Engineer: The target is a Uma2 family endonuclease from Aphanizomenonaceae, possibly just one domain of it.

Target sequence: MPFYAIYEVEKSSVEVYHLVDGKYEKMPANERGHFPIPPMGVELGIQQDTEIPCLRWWTRDGEMLLTGNERADEQQRRADEQQQRADQERQQKEKLAAYLKSIGVNPDEIP

Starting minibinder: SDDRYTLHIIIRNGRPAAYIRPSDDDDDPDAPPEDFREDVSPEELQRYERVVRDFLELIPPIINPP

The predicted pose of the binder on its target:
């Protein structure tokens, strides 16, 4: 079943139409203020909890779907966190090795 | 400056397609035009291609989980 949406960027408004008996009829919003698109299994709607409302896709449970850029930023953030943990672990190992060396203990090296 | 734009989205067979054009008073039709496609001018396509592509690719294939 075809659907047709028009999003006005400056007004942050969206209208959705669906094909009924050869004519596009305007679709009412649901309780969340979103427009269900059953063939895709998602909803179309305006994100209201930001200073500048914008058009987003939503799950059927009302959770906002991330953009490709947002997913890329999240992957970068997780990679940075993993690097920080690895650096901290390396620093702690180096501190322990230096401490052991300072008191005359050789770390597990084979002569 | 009145650089207003509309995003037009059509969904057929569970697949979205979209394009962006400058807003005007005729941007509120009762139905999509008969020649509705991803057909935009070469300048508009080049200028907004990333925005359109990124928006369409935001819909992950969650529609058909295994």
């Amino acid at each position: 079943m075809p659907f047709y949406a028009i999003y006005e960027v400056e007004k942050s408004s969206v209208e959705v139409y669906h094909l009924v008996d050869g004519k596009y009829e305007k679709m009412p919003a649901n309780e969340r203020g979103h427009f269900p698109i059953p063939p895709m299994g998602v909803e179309l709607g305006i994100q209201q909890d930001t200073e500048i409302p914008c058009l987003r896709w939503w799950t059927r449970d009302g959770e906002m779907l991330l953009t490709g850029n947002e997913r890329a930023d999240e992957q970068q953030r997780r990679a940075d966190e993993q690097q920080q943990r690895a650096d901290q672990e390396r620093q702690q190992k180096e501190k322990l090795a230096a401490y052991l060396k300072s008191i005359g203990v050789n770390p597990d090296e084979i002569p | 400056s009145d650089d207003r734009y509309t995003l037009h989205i059509i969904i057929r067979n569970g697949r979205p397609a979209a394009y962006i054009r400058p807003s005007d008073d005729d941007d509120d039709p009762d139905a999509p035009p008969e020649d509705f496609r991803e057909d935009v001018s070469p300048e508009e396509l080049q200028r907004y291609e990333r925005v359109v592509r990124d928006f369409l690719e935001l819909i992950p294939p969650i529609i058909n989980p295994p």

Analyst: Every structure here is computed, and every verdict on binding is a prediction from a modeled interface, not a measurement.

Engineer: What happens when the binder takes L7->N, L58->A and I63->M together?

Analyst: The variant is predicted to bind worse than the starting design. Originally, binder L7 pairs its backbone with target Y7 and packs against it, helix residue L58 rests on target T67, and loop residue I63 meets target M40. The variant has no reliable placement. Lost nonpolar contact could be responsible, but no single change can be blamed.

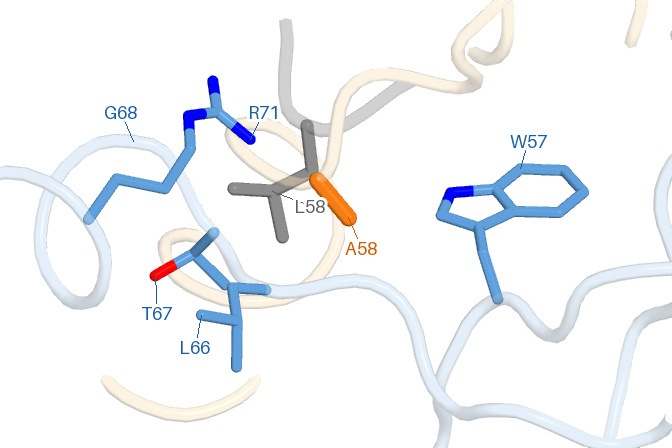
L58->A near target W57, L66 and T67, with the old side chain gray, the new one orange and target residues blue. Each close-up shows one of several predicted models, with close polar atoms joined by dashes; some don't hold up in repeat predictions, and the text doesn't count them.

Engineer: What about R4->D, in the binder's opening loop?

Analyst: It is predicted to bind about as well as the incumbent. Either side chain lies against target E10. Aspartate removes a positive charge near target K11, and binder T6 trades packing on target E8 for a hydrogen bond, with no apparent net benefit. The starting design stays.

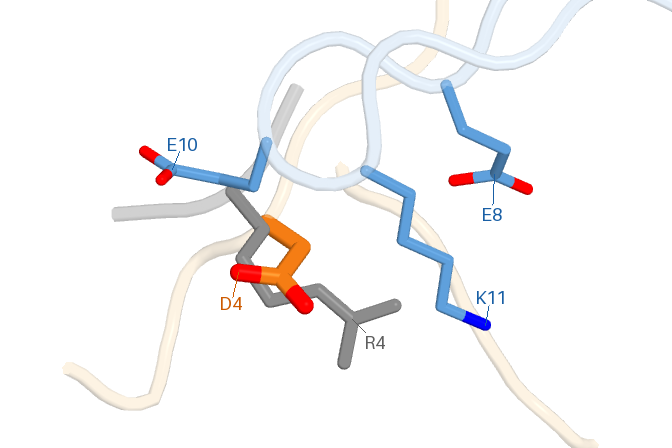
R4->D beside target E8, E10 and K11.

Engineer: And D3->N, G14->L and D30->S, all in loops?

Analyst: Together they are predicted to impair binding. The original residues only graze the target: D3 at E10, G14 at P39 and M40, and D30 at Y24. The variant's pose is uncertain. Replacing glycine might strain a turn, but such light contacts don't explain the result.

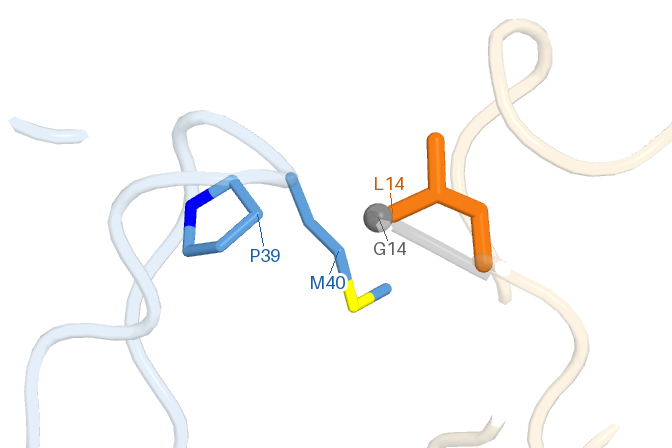
G14->L near target P39 and M40.

Engineer: How does P33->L fare with E57->R?

Analyst: That variant is expected to be a weaker binder. Binder P33, in a loop, just brushes target Y4, while helix residue E57 has no lasting contact. The variant finds no dependable pose, and the cost could come from a looser loop, the reversed charge or both.

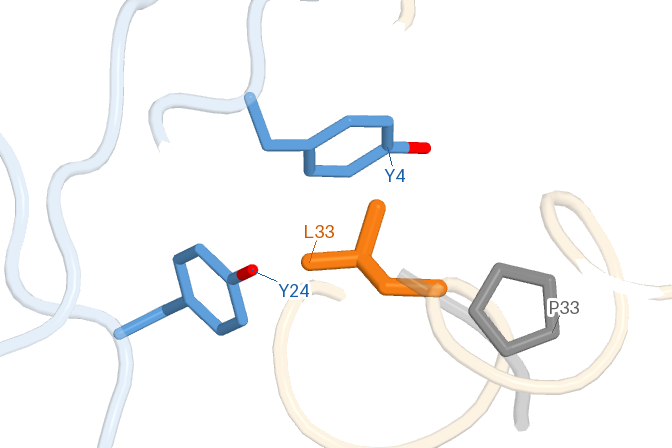
P33->L near target Y4 and Y24, with the variant laid onto the earlier design's pose.

Engineer: What does I9->W do in the binder's first strand?

Analyst: It is predicted to bind worse. Binder I9 forms a backbone hydrogen bond with target A5 and packs against it. With tryptophan, the binder cannot be placed with confidence. I infer that the large ring is hard to accommodate where the strands pair.

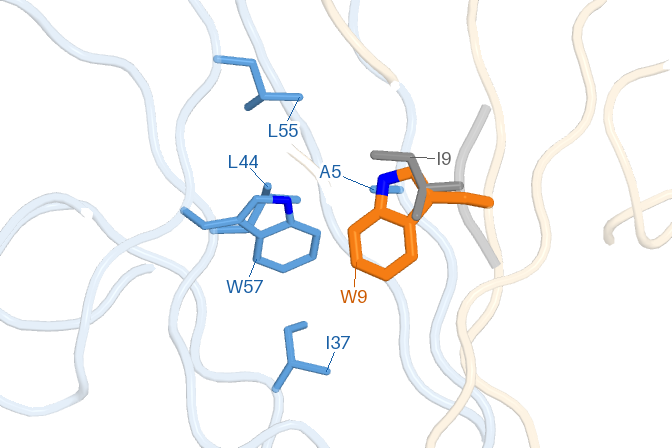
I9->W among target A5, I37, L44, L55 and W57.

Engineer: And I63->L alone?

Analyst: This change is predicted to impair binding. Binder I63 lies against target M40, and the leucine variant has no trustworthy pose. Leucine is just as large and similarly nonpolar, so isoleucine's branching may matter in this pose. That would also fit the earlier variant carrying methionine here.

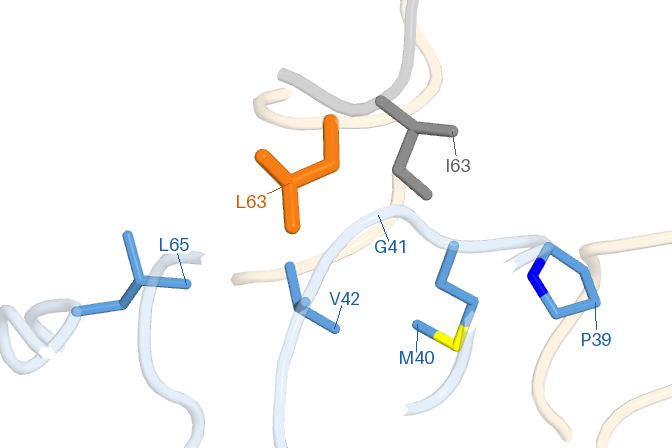
I63->L near target M40, V42 and L65.

Engineer: What about the neighboring pair Y5->W and T6->L?

Analyst: The result is expected to be a weaker binder. In the incumbent's first strand, Y5 bonds backbone to backbone with target V9, and T6 packs against target Y7 and E8. The variant's placement is unresolved. Added bulk may disturb the strand pairing, though either change could be responsible.

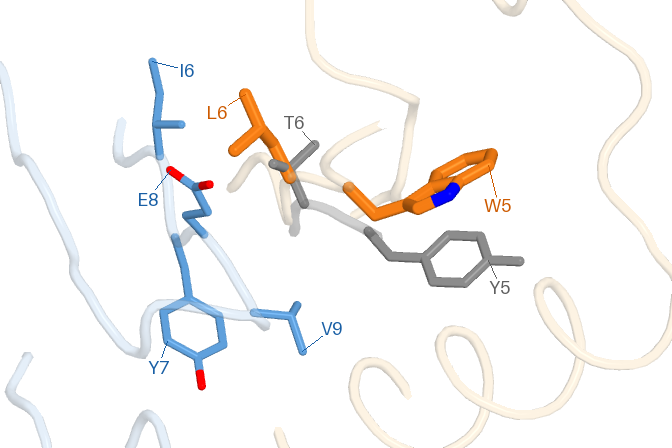
Y5->W and T6->L along target I6, Y7, E8 and V9.

Engineer: How do A31->P and I62->V come out?

Analyst: These loop changes are predicted to impair binding. Binder A31 makes no persistent contact, and I62 only skims target L65. No convincing pose emerges for the variant, and the contacts offer little explanation. The starting design remains the incumbent.

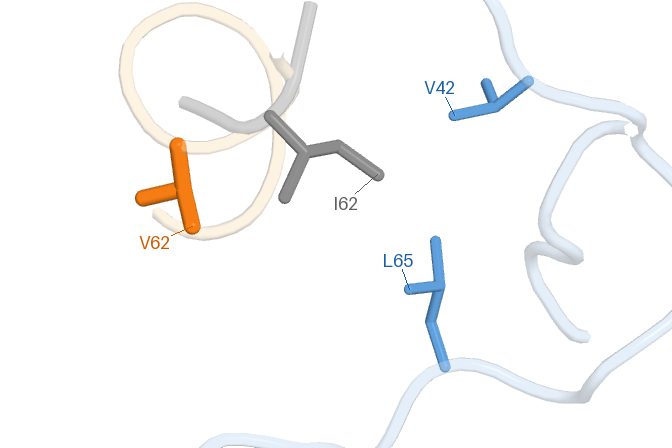
I62->V near target V42 and L65, with the variant laid onto the earlier design's pose.

Engineer: What follows from D27->L with L58->Q?

Analyst: This variant is predicted to bind better, and it becomes the incumbent. Binder D27 has no regular partner, whereas L27 packs against target Y4, I6, Y17 and Y24, a largely aromatic patch suited to a nonpolar side chain. On the helix, L58 rests on target T67. Q58 keeps that contact, adds packing with target R56, W57 and L66, and hydrogen-bonds to R56 and the backbone of W57.

The pose also shifts. Binder D3 bonds to the backbone of target E10, despite their like charges, and binder L7 reaches target V9. Binder Y5 loses its bond to target V9, and binder S23 its bond to target E8. Both changes look useful, but their shares cannot be separated.

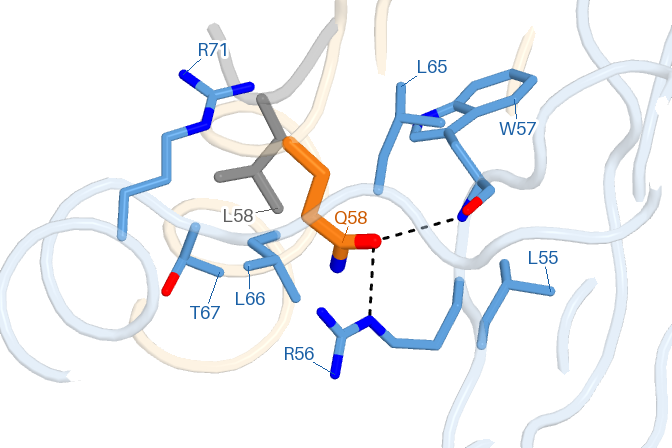
L58->Q beside target R56, W57, L66 and T67.

Engineer: What about P16->V in the binder's second strand?

Analyst: It is predicted to bind far worse than the new incumbent. Binder P16 nestles against target M40 and W57, while the valine variant has no reliable pose. Proline's compact ring and constrained backbone probably provide a fit that another small nonpolar residue does not reproduce.

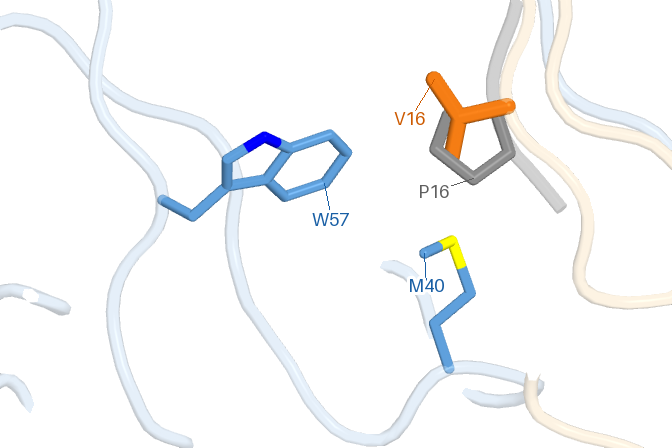
P16->V next to target M40 and W57.

Engineer: And F55->W with P60->K?

Analyst: The pair is predicted to impair binding. On the binder's helix, W55 keeps phenylalanine's packing against target L44, L55 and W57 and adds a backbone hydrogen bond to W57. Loop position 60 has no stable contact either way. Elsewhere, binder R4 gains target E10 and binder I59 gains target V42, but binder L7 and V51 lose target V9, and binder D3 loses its bond to target E10. Those losses may outweigh the gains.

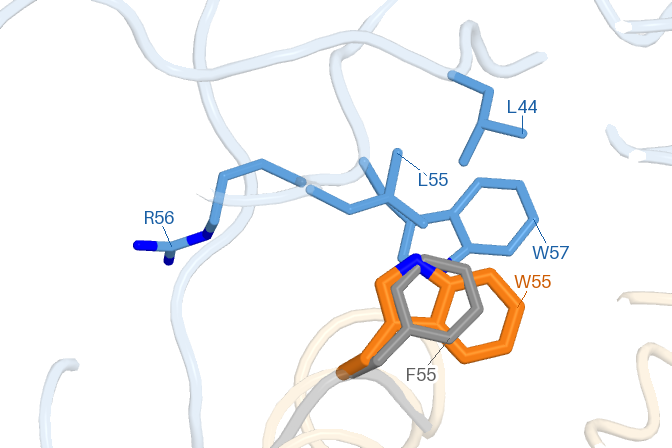
F55->W among target L44, L55, R56 and W57.

Engineer: How does I9->F fare?

Analyst: It is expected to be a far weaker binder. The incumbent's I9 holds a backbone bond to target A5, and with phenylalanine the placement becomes uncertain. Taken with the tryptophan result, this suggests that the site has little room for an aromatic ring.

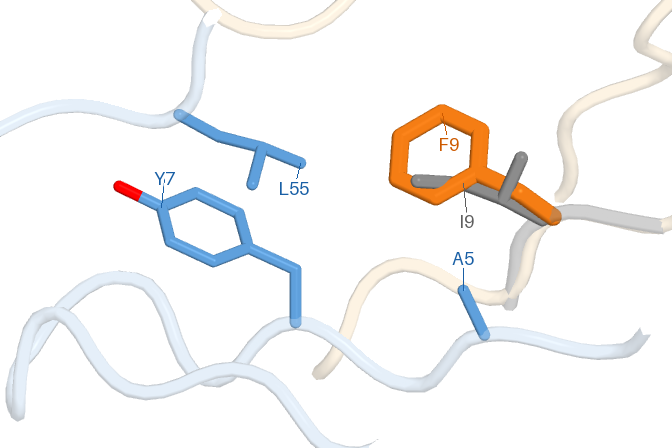
I9->F near target A5, Y7 and L55.

Engineer: What does D24->G do?

Analyst: It is predicted to improve binding, so it is carried forward. Neither residue at this binder loop position keeps in contact with the target, so contacts don't explain the gain. Glycine may let the loop settle more easily, or removing a charge from an acidic stretch may help.

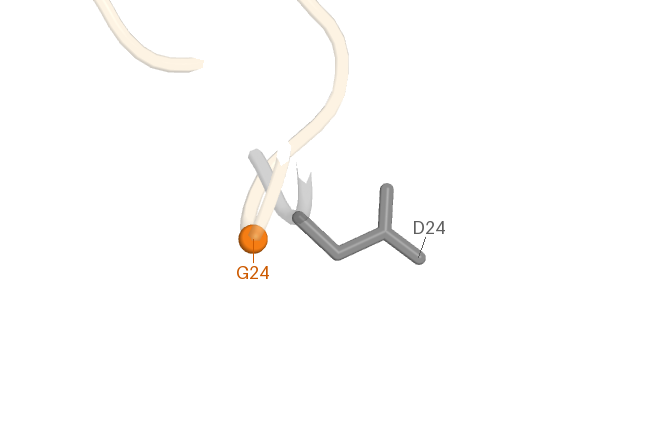
D24->G, with no target residue close enough to be drawn.

Engineer: And V51->I on the helix?

Analyst: That variant is expected to be a stronger binder and takes over as incumbent. Both side chains pack against target V9, and isoleucine's extra carbon plausibly fills this nonpolar contact more fully. Binder F55 also gains a backbone hydrogen bond to target W57.

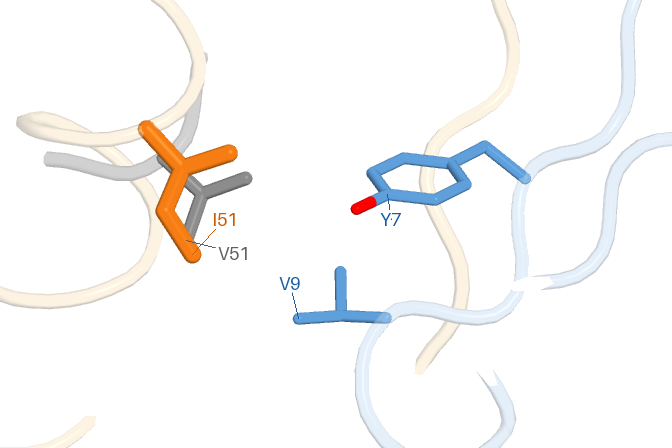
V51->I beside target Y7 and V9.

Engineer: What about I10->L, D54->F and I59->L together?

Analyst: The variant is predicted to bind better, and all three changes are kept. On the helix, D54 meets only target T67, while F54 also packs against target R56, where an aromatic face suits the arginine side chain. In the first strand, L10 merely grazes target F3, Y4 and Y24, where I10 packs on Y4. Loop residue L59 preserves isoleucine's contacts with target M40 and W57.

Binder P33 gains packing on target Y4, and binder Q58 bonds to the backbone of target L55, although a few contacts lapse, including binder L7 with target V9. F54 is a plausible contributor, but this variant doesn't isolate it.

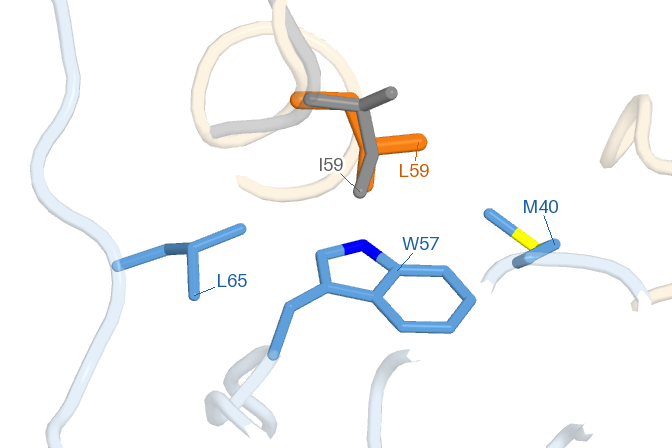
I59->L near target M40, W57 and L65.

Engineer: What happens with R4->D and F54->D?

Analyst: They are predicted to impair binding, so neither is kept. Binder position 4 now has no sustained contact with either side chain. D54 gives up the ring's packing on target R56 and only brushes T67. Binder L7 regains target V9, but binder I51 loses it, and backbone-directed bonds from binder D3 and Q58 disappear. Since R4->D is neutral in the starting design, losing F54 is the likelier cause.

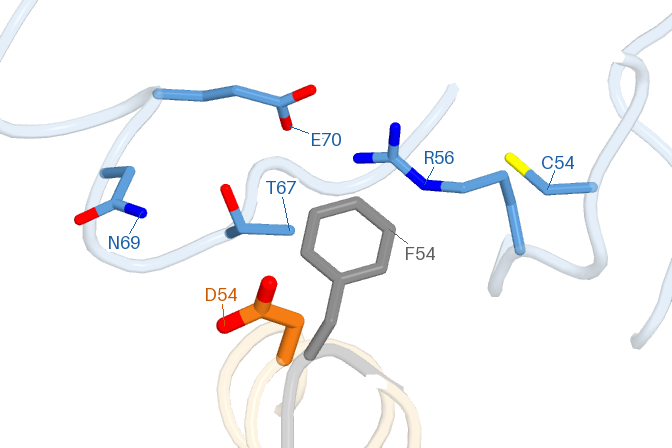
F54->D near target R56, T67 and E70.

Engineer: And V52->I?

Analyst: Binding is predicted to be essentially unchanged. Neither side chain at this binder helix position steadily engages the target, so the extra carbon presumably has nothing there to fill. The incumbent keeps valine.

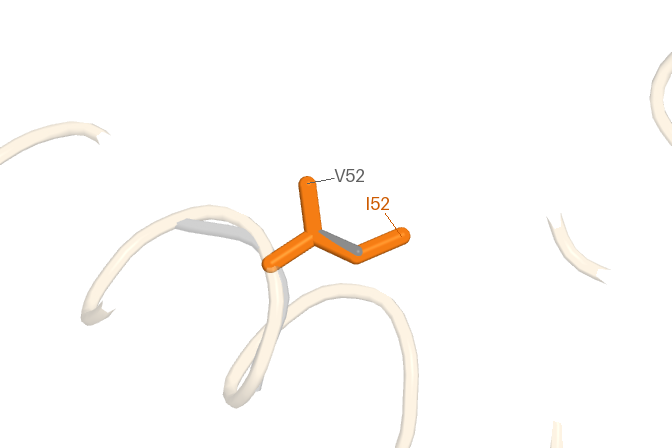
V52->I, with no target residue near enough to be shown.

Engineer: How about T6->S?

Analyst: It is expected to be about as strong a binder as the incumbent. Binder T6 packs against target E8, whereas the smaller serine only skims target I6, Y7 and E8. Binder S23 regains its hydrogen bond to target E8, perhaps compensating. Threonine stays.

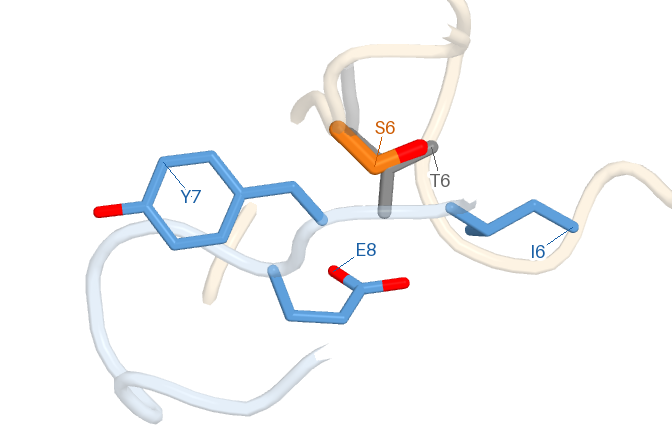
T6->S along target I6, Y7 and E8.

Engineer: What does F54->M do alone?

Analyst: It is predicted to bind worse. Methionine loses the packing against target R56 and makes only glancing contact with T67. As in the aspartate variant, binder L7 regains target V9 while binder Q58 loses its bond to the backbone of target L55. This isolates position 54 and suggests that the flat ring matters, beyond simply being nonpolar.

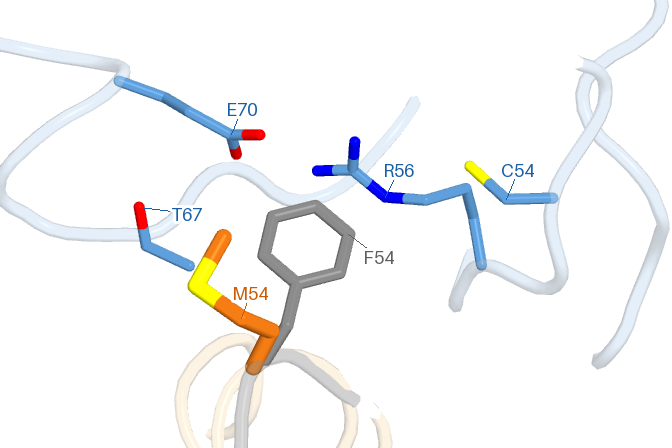
F54->M near target C54, R56, T67 and E70.

Engineer: Which design comes out best overall?

Analyst: The incumbent, carrying I10->L, D24->G, D27->L, V51->I, D54->F, L58->Q and I59->L. It is predicted to bind far better than the start, and its modeled interface is confident.

Final sequence: SDDRYTLHILIRNGRPAAYIRPSGDDLDPDAPPEDFREDVSPEELQRYERIVRFFLEQLPPIINPP

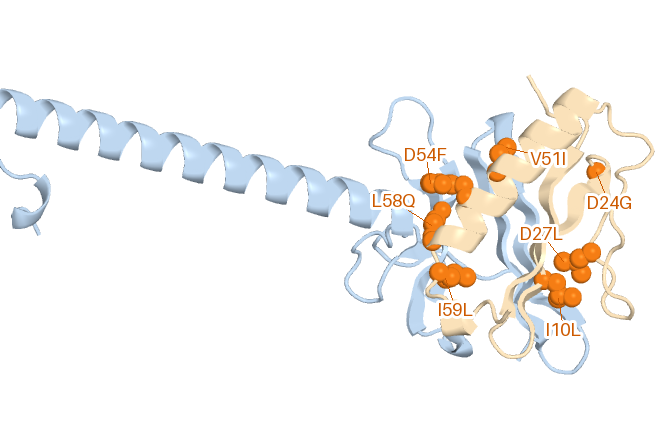
The whole final complex, with the target pale blue, the binder pale orange and side chains that differ from the start as orange spheres.

Engineer: So what does this target want from a binder?

Analyst: The predictions favor a paired strand supported by helix and loop contacts. Binder L7, I9 and I11 bond backbone to backbone with target Y7, A5 and F3, while binder H8 hydrogen-bonds to target Y4. Around target M40, L44, L55 and W57, they favor close nonpolar packing, shared among binder I11, P16, F55 and L59.

On the binder's helix, they favor isoleucine at 51 against target V9 and an aromatic ring at 54 against target R56 and T67. Binder R47 also forms a salt bridge with target E10. Glutamine at 58, bonding to target R56 and the nearby backbone, and leucine at 27, covering target Y4, Y17 and Y24, are favored as a pair. Glycine is preferred at binder position 24 for reasons the contacts don't reveal.

The predictions argue against aromatic bulk at binder position 9, valine in place of P16, and methionine or aspartate in place of F54. Even leucine for I63 is disfavored in the starting pose, so similar chemistry is no guarantee of a similar fit.